Design review of a minibinder against a Hymenobacter DUF952 protein

The starting design was a 78-residue minibinder that set two helices against its target, a DUF952 domain-containing protein from Hymenobacter. All structures and binding effects described here were computed, and none was measured.

The target sequence, possibly one domain of the full protein: MQFYYRITEVKTWLTAQHTGFFASPDLVVTGFIHASPRHQVLTTANLYFPNESELLALEIDPVLLREAGVELELIWRGERQETFAHIFGAIPISAIRRVLELRRNAAGEFSIQTEPSG

The starting binder sequence: QPFNFWSAMERLAEAYLRYLAQLKEAESRRAFQRFLRRTARATAETLQELEDEGDHEEAQRVLDDYVELLEEVARDLQ

Predicted starting complex, target first:
Amino acid sequence: MQFYYRITEVKTWLTAQHTGFFASPDLVVTGFIHASPRHQVLTTANLYFPNESELLALEIDPVLLREAGVELELIWRGERQETFAHIFGAIPISAIRRVLELRRNAAGEFSIQTEPSG
Amino acid sequence: QPFNFWSAMERLAEAYLRYLAQLKEAESRRAFQRFLRRTARATAETLQELEDEGDHEEAQRVLDDYVELLEEVARDLQ
């Protein structure tokens, strides 16, 4: 089973937790939300969020998404040499398994944070 | 201030979520989603064209009208 990841800002995720659904401008502009496979998360974050220092990657389960009635299509992107996901609707938070924290490292590039043990 | 396309798209996404959250039935939510899929892209294209032409007053009116339409559709689906 492969999961897909939507990169977003903290405030957008807080809104989704309050409303029960995640949406973003690309849903309106293109009709779907773009999501990345796991190994493209950091590349996507660095490419599209040059001015952000903290981001989240929402881990989306395609099975849970489909059970909620939201369609997902897989699309090969030759320029990225990778299969990406298009999600045709707002994403219910029940389809989001966990949230990865992204922060810039010393080189100024995003990295996935491990929860501190204390 | 002048119309800004990206800010308008953020406003539309937020309005969509707000109205979607009010719908109790899964079928109503799916119908609302289908409406968005049928109409939002053409609206976004119109707004982009108006911004490119510098017609910011008309762009704002089109945006406001579409937000009102989303509200009406959501209300009808309740």

The binder's first helix supplied most of the interface. Its Phe5, Trp6, Met9, Glu10, Leu12 and Tyr16 covered a nonpolar helical patch formed by target Pro25, Leu27, Val28 and Val29, while its Ala13, Leu17 and Leu20 followed the target loop from Phe21 to Ser24. On the second helix, binder Arg29 met target Phe21, Gln33 met target Gly89, and Leu36 and Ala40 reached target Leu27 and Val28, respectively. Binder Arg37 lay against target Phe88 and formed a salt bridge with target Glu71.

For the design carrying Glu10Met + Leu12Met, predicted association with the target was strongly disfavored relative to the start. The methionines kept the partners of the residues they replaced, target Pro25 and Val28. Elsewhere, binder Ala21 picked up target Phe21, and binder Phe5 came away from target Val29. A flexible methionine may have fitted this patch less well than a branched leucine, but this design alone could not separate the edits. The start remained the current lead.

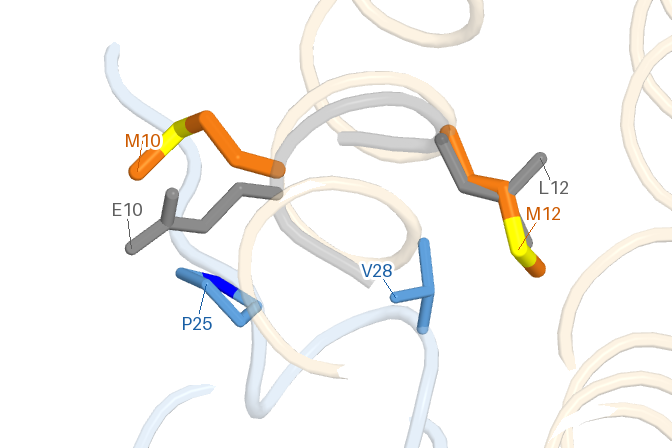
Binder Glu10Met + Leu12Met beside target Pro25 and Val28, with old side chains in gray, new ones in orange and target residues in blue. These views use one predicted model apiece and draw its polar contacts as dashes; the discussion ignores those that don't recur across predictions.

The Leu17Met edit was predicted to help binding. Leucine had touched only the target loop, at Phe21, Phe22 and Ala23. Methionine held those residues and also reached Thr15, Ala16 and Thr19 on the adjoining target helix, suggesting that a longer, unbranched side chain suited the junction of helix and loop. Binder Ala13 gained target Pro25, binder Ala21 gained target Thr19, and binder Gln33 made a hydrogen bond to the backbone of target Ala90. Although binder Leu36 lost target Leu27 and the Arg37 salt bridge opened, this design became the current lead.

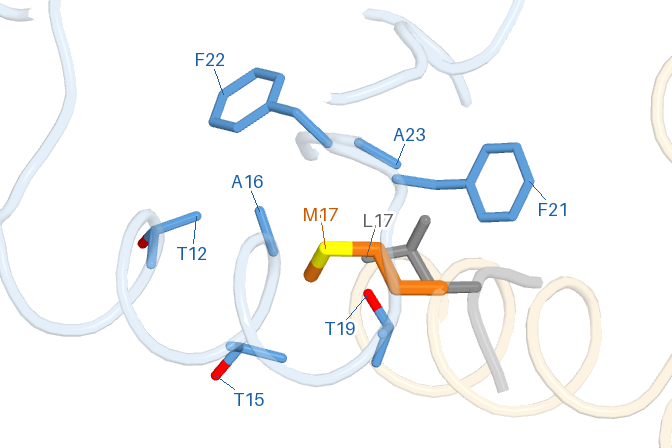
Binder Leu17Met among target Thr15, Ala16, Thr19, Phe21, Phe22 and Ala23.

The current lead was next modified through Glu14Asp + Ala21Ile, and its predicted affinity fell sharply. Both positions were on the first helix, where Glu14 had only grazed target Thr15 and Ala21 had rested on target Thr19. The variant could not be placed reliably on the target, leaving no new contacts to interpret. Aspartate is a poor helix former and isoleucine adds bulk close to the backbone, so either could have contributed. Neither was kept.

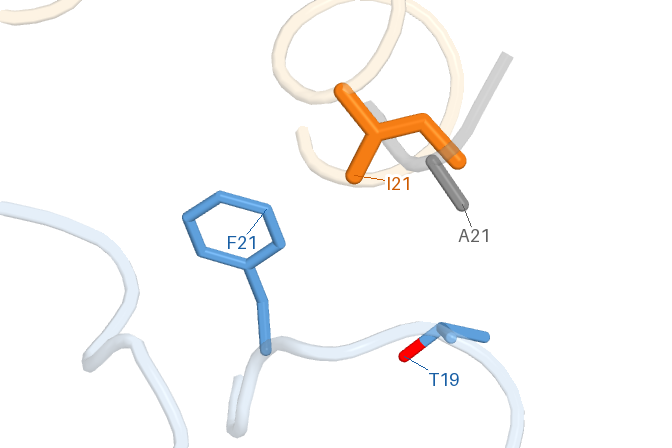
Binder Ala21Ile near target Thr19 and Phe21.

With Ala21Tyr alone, modelled association was strongly disfavored relative to the current lead. Alanine had fitted its methyl group against target Thr19, whereas the tyrosine design had no dependable bound arrangement. A reasonable inference was that this edge of the interface had little room for a large ring, and alanine stayed.

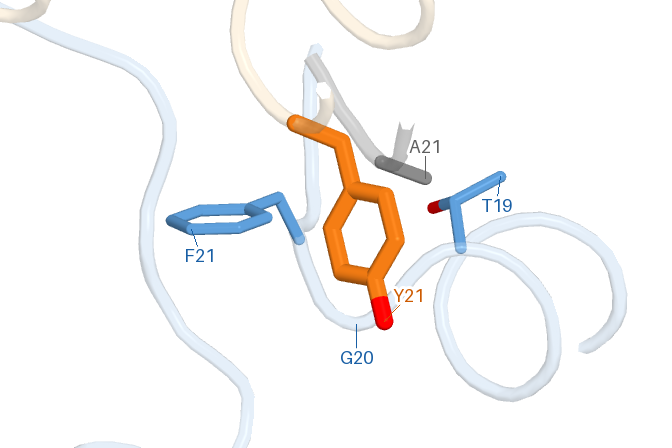
Binder Ala21Tyr with target Thr19, Gly20 and Phe21.

The Arg18Ser edit was predicted to hurt binding and was dropped. Arginine and serine both made only glancing contact with target Thr19, so the contacts did not explain the loss. Serine's weaker preference for helices may have made the binder's first helix less stable.

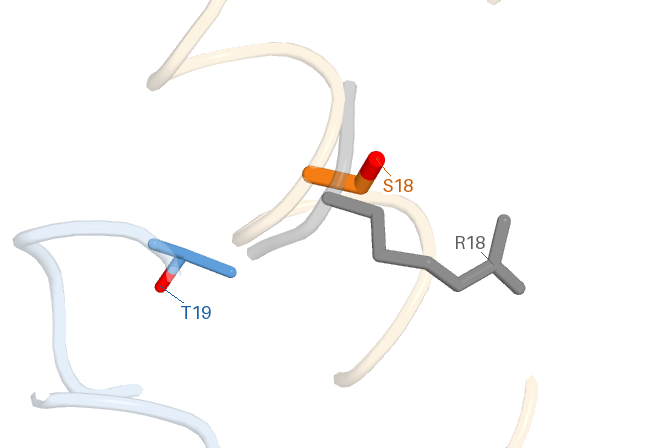
Binder Arg18Ser next to target Thr19.

When the binder was modified through Glu14Asp by itself, its computed affinity fell steeply. Glutamate had scarcely reached target Thr15, yet shortening it by one carbon left the binder's placement uncertain. Since the charge was unchanged, aspartate's poor fit to a helix was a plausible cause. The edit was discarded, and its effect was large enough that the earlier paired loss could not be pinned on Ala21Ile.

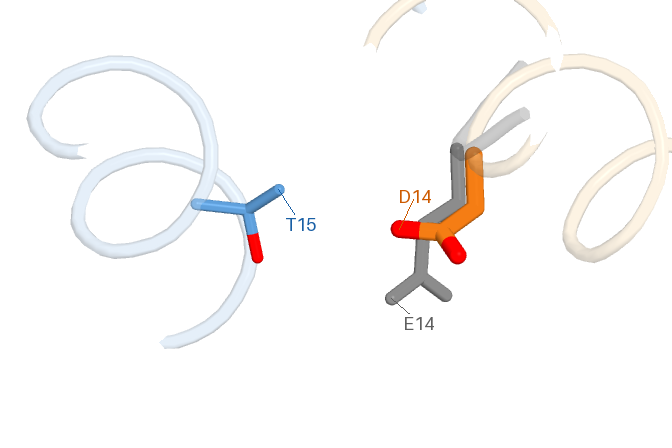
Binder Glu14Asp near target Thr15, with the variant laid onto the earlier design's pose.

For the binder carrying Arg18Phe, predicted association was favored over the current lead. Where arginine had skimmed target Thr19, the phenyl ring lay against Thr15, His18 and Thr19 along the target helix. An aromatic ring can cover threonine methyl groups and a histidine ring, which may have contributed, although the edit also removed a positive charge. This design, holding Leu17Met + Arg18Phe, became the current lead.

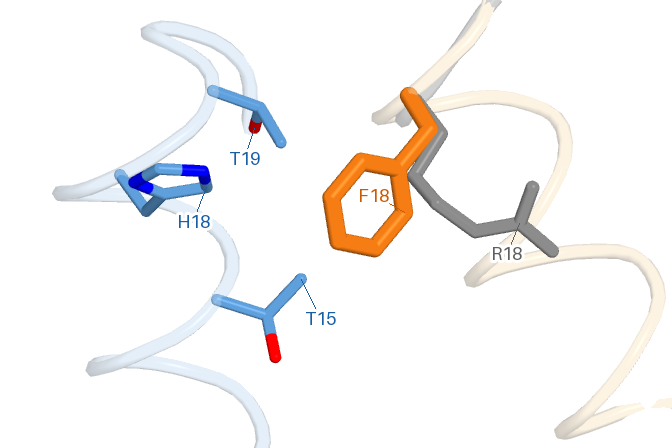
Binder Arg18Phe alongside target Thr15, His18 and Thr19.

The Glu14Gln edit hurt predicted binding. Glutamine has nearly the shape of glutamate and made the same faint contact with target Thr15, so packing offered no explanation. The negative charge may have been useful, either within the binder or toward the nearby target Lys11, though no salt bridge to the target was seen from this position. Glutamate was retained.

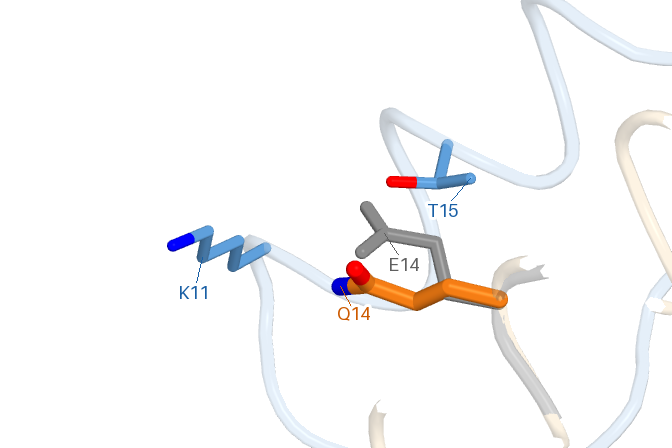
Binder Glu14Gln with target Lys11 and Thr15.

The next design carried Glu10Met alone, and its expected affinity held about steady. Methionine leaned on target Pro25 as glutamate had, while binder Met9 lost a contact with target Val28. The proline seemed to need only the carbon portion of a side chain here, with or without a charge. This pointed toward Leu12Met, or the combination, as the trouble in the first paired edit, although the background had since changed. The current lead stood.

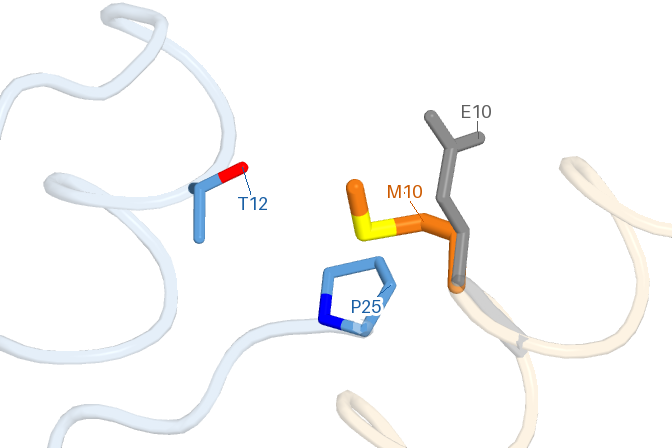
Binder Glu10Met near target Thr12 and Pro25.

With Glu14Leu, computed association was disfavored relative to the current lead. Leucine engaged target Thr15 no more than glutamate had, and binder Met9, Ala13 and Phe18 lost their respective contacts with target Val28, Ala23 and His18. Losses spread along the helix suggested a small shift in how it sat. Leucine forms helices readily, so helix preference could not be the whole story at position 14. The edit was set aside.

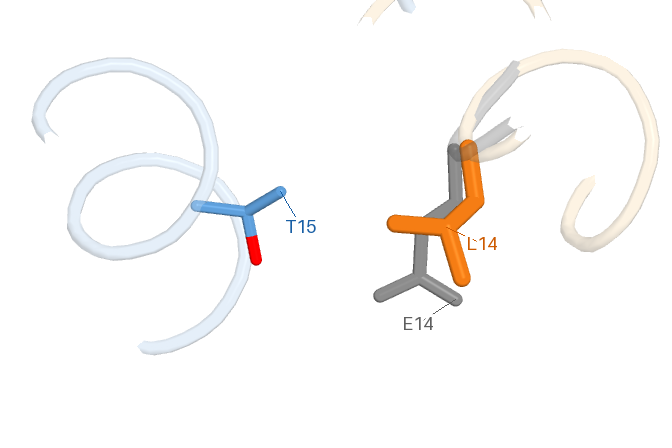
Binder Glu14Leu beside target Thr15.

The Tyr16Phe + Arg29Gln edits were predicted to help binding. On the first helix, tyrosine had touched target Leu27 and Ala90, whereas phenylalanine touched target Leu27 and Val28. On the second, glutamine kept arginine's contact with target Phe21, while binder Gln33 added packing against target Ala90 and binder Ala44 reached target Val28. Losing the hydroxyl may have let the ring settle into the nonpolar patch, but neither edit was tried alone, so the credit belonged to the pair. Both were carried into the current lead.

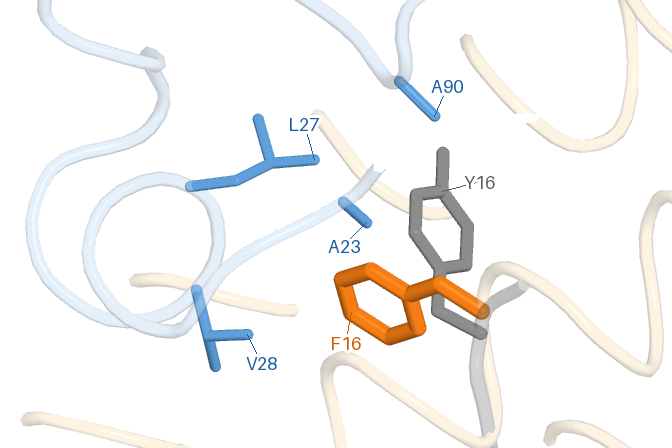
Binder Tyr16Phe among target Ala23, Leu27, Val28 and Ala90.

Modified through Trp6Glu, the binder showed a large fall in predicted affinity. Tryptophan had covered target Pro25 from the start of the first helix, but glutamate found no lasting partner. Binder Met9 also lost target Pro25, and binder Ala13 lost target Ala23 and Ser24. New contacts from binder Arg30 to target Gly69 and binder Leu36 to target Leu27 did not compensate. Proline packs well on aromatic faces, which a small charged side chain probably could not imitate. Trp6 stayed.

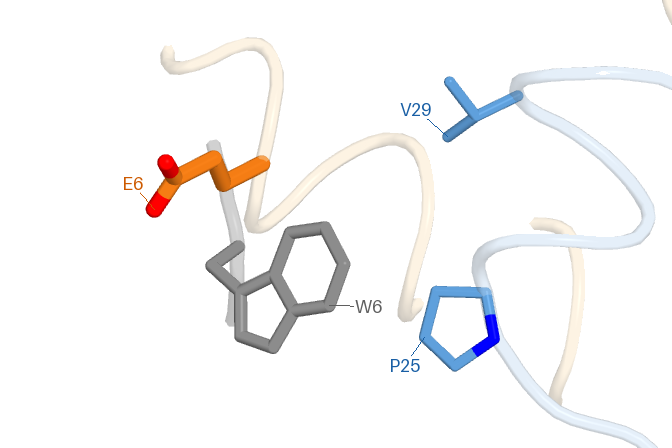
Binder Trp6Glu with target Pro25 and Val29.

For the design carrying Ala13Val + Met17Ala, modelled association was disfavored relative to the current lead. Valine kept target Ala23, Ser24 and Pro25 and added Val28. Alanine at position 17, however, only brushed target Thr19, Phe21 and Ala23, leaving the junction largely unfilled. Binder Phe18 lost target Thr15, His18 and Thr19, while binder Arg30 gained target Gly69. Removing methionine seemed the likelier cause, but the edits were not separated, and both were dropped.

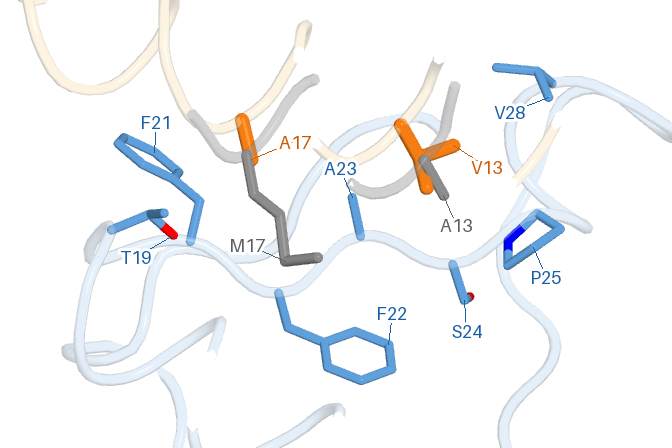
Binder Ala13Val + Met17Ala with target Thr19, Phe21 through Pro25, and Val28.

The Phe18Glu edit was roughly neutral for predicted binding. Glutamate gave up the ring's packing on target Thr15, His18 and Thr19, keeping just a light touch on Thr19. The contacts did not explain this tolerance, and it cautioned against crediting the earlier Arg18Phe gain wholly to packing. Removing arginine's charge might have helped in both cases, with serine's cost to the helix outweighing that benefit. The current lead kept Phe18.

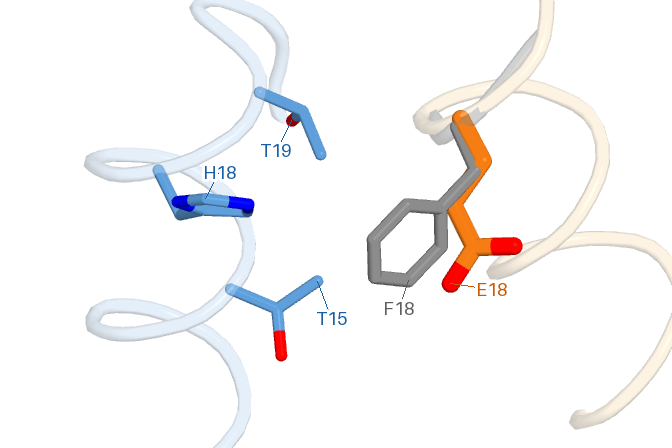
Binder Phe18Glu alongside target Thr15, His18 and Thr19.

When the binder was modified through Glu14Tyr, its computed affinity stayed about level. Tyrosine turned the marginal contact with target Thr15 into firm packing and hydrogen-bonded to target Thr12, while binder Phe18 lost target His18. The new interactions may have offset the loss of glutamate in a way that glutamine and leucine could not. With no clear gain, the edit was not carried forward.

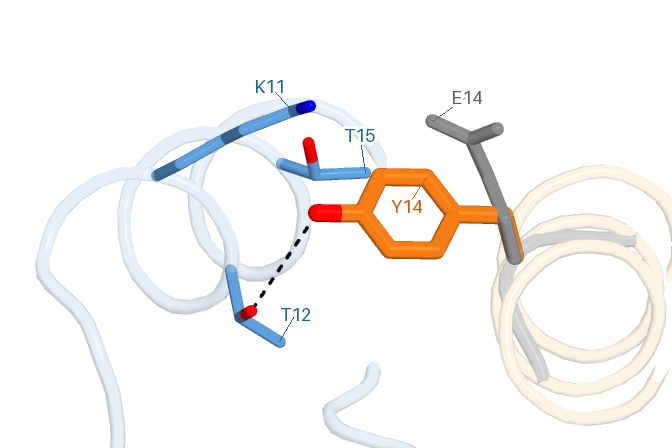
Binder Glu14Tyr near target Lys11, Thr12 and Thr15.

With Glu14Pro, predicted association was strongly disfavored relative to the current lead. Glutamate had offered only slight contact with target Thr15, yet the proline design yielded no trustworthy complex. Proline lacks the backbone amide hydrogen that a helix needs, so it probably distorted the middle of the main binding helix. The edit was rejected.

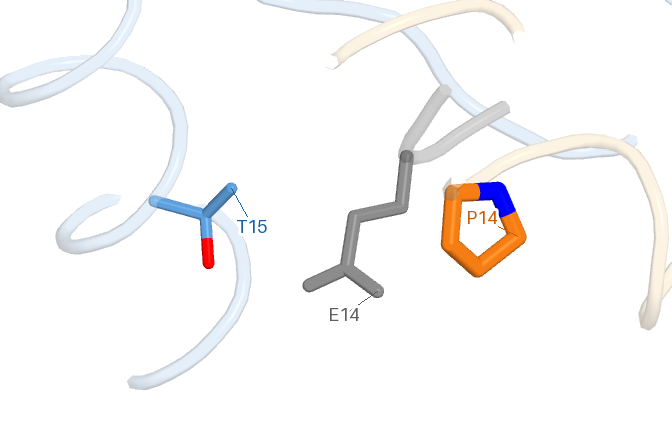
Binder Glu14Pro beside target Thr15.

The best design overall carried Tyr16Phe + Leu17Met + Arg18Phe + Arg29Gln. It was predicted to bind far better than the start, and its confidently modelled interface again included the salt bridge from binder Arg37 to target Glu71.

The final binder sequence: QPFNFWSAMERLAEAFMFYLAQLKEAESQRAFQRFLRRTARATAETLQELEDEGDHEEAQRVLDDYVELLEEVARDLQ

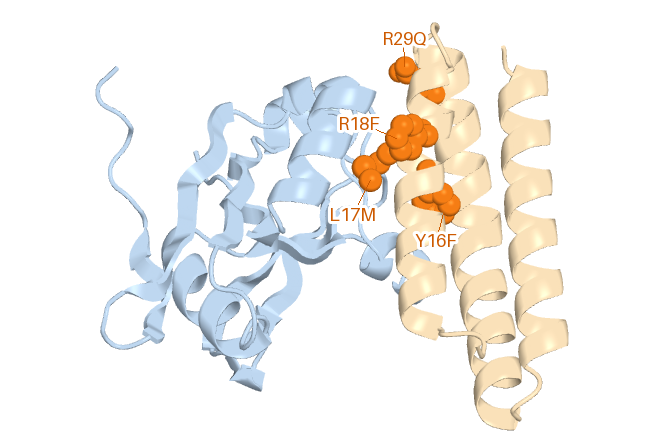
The whole final complex, with the target in pale blue, the binder in pale orange and the side chains from Tyr16Phe + Leu17Met + Arg18Phe + Arg29Gln as orange spheres.

Taken together, the predictions favored a largely nonpolar first helix running from the target's Pro25 to Val29 patch, across the Phe21 loop, to Thr15 and Thr19. The clearest preferences on the binder were a broad aromatic side chain at position 6, over target Pro25, and a long, flexible methionine at position 17, where the target's helix and loop met. Binder Phe16 and Gln29 were favored as a pair. Binder Phe5, Met9, Leu12, Ala13 and Leu20 completed the first helix's face, with Ala40 and Ala44 adding packing from the second helix and Gln33 and Arg37 supplying polar links, though none of these was edited alone.

At the binder's margins, the predictions accepted glutamate or methionine at position 10, phenylalanine or glutamate at 18, and glutamate or tyrosine at 14. They argued against glutamate at 6, arginine or serine at 18, a bulky ring at 21 and, less certainly, methionine at 12 or alanine at 17. At position 14 they disfavored glutamine and leucine, and above all the poor helix formers aspartate and proline, even though the original side chain hardly reached the target.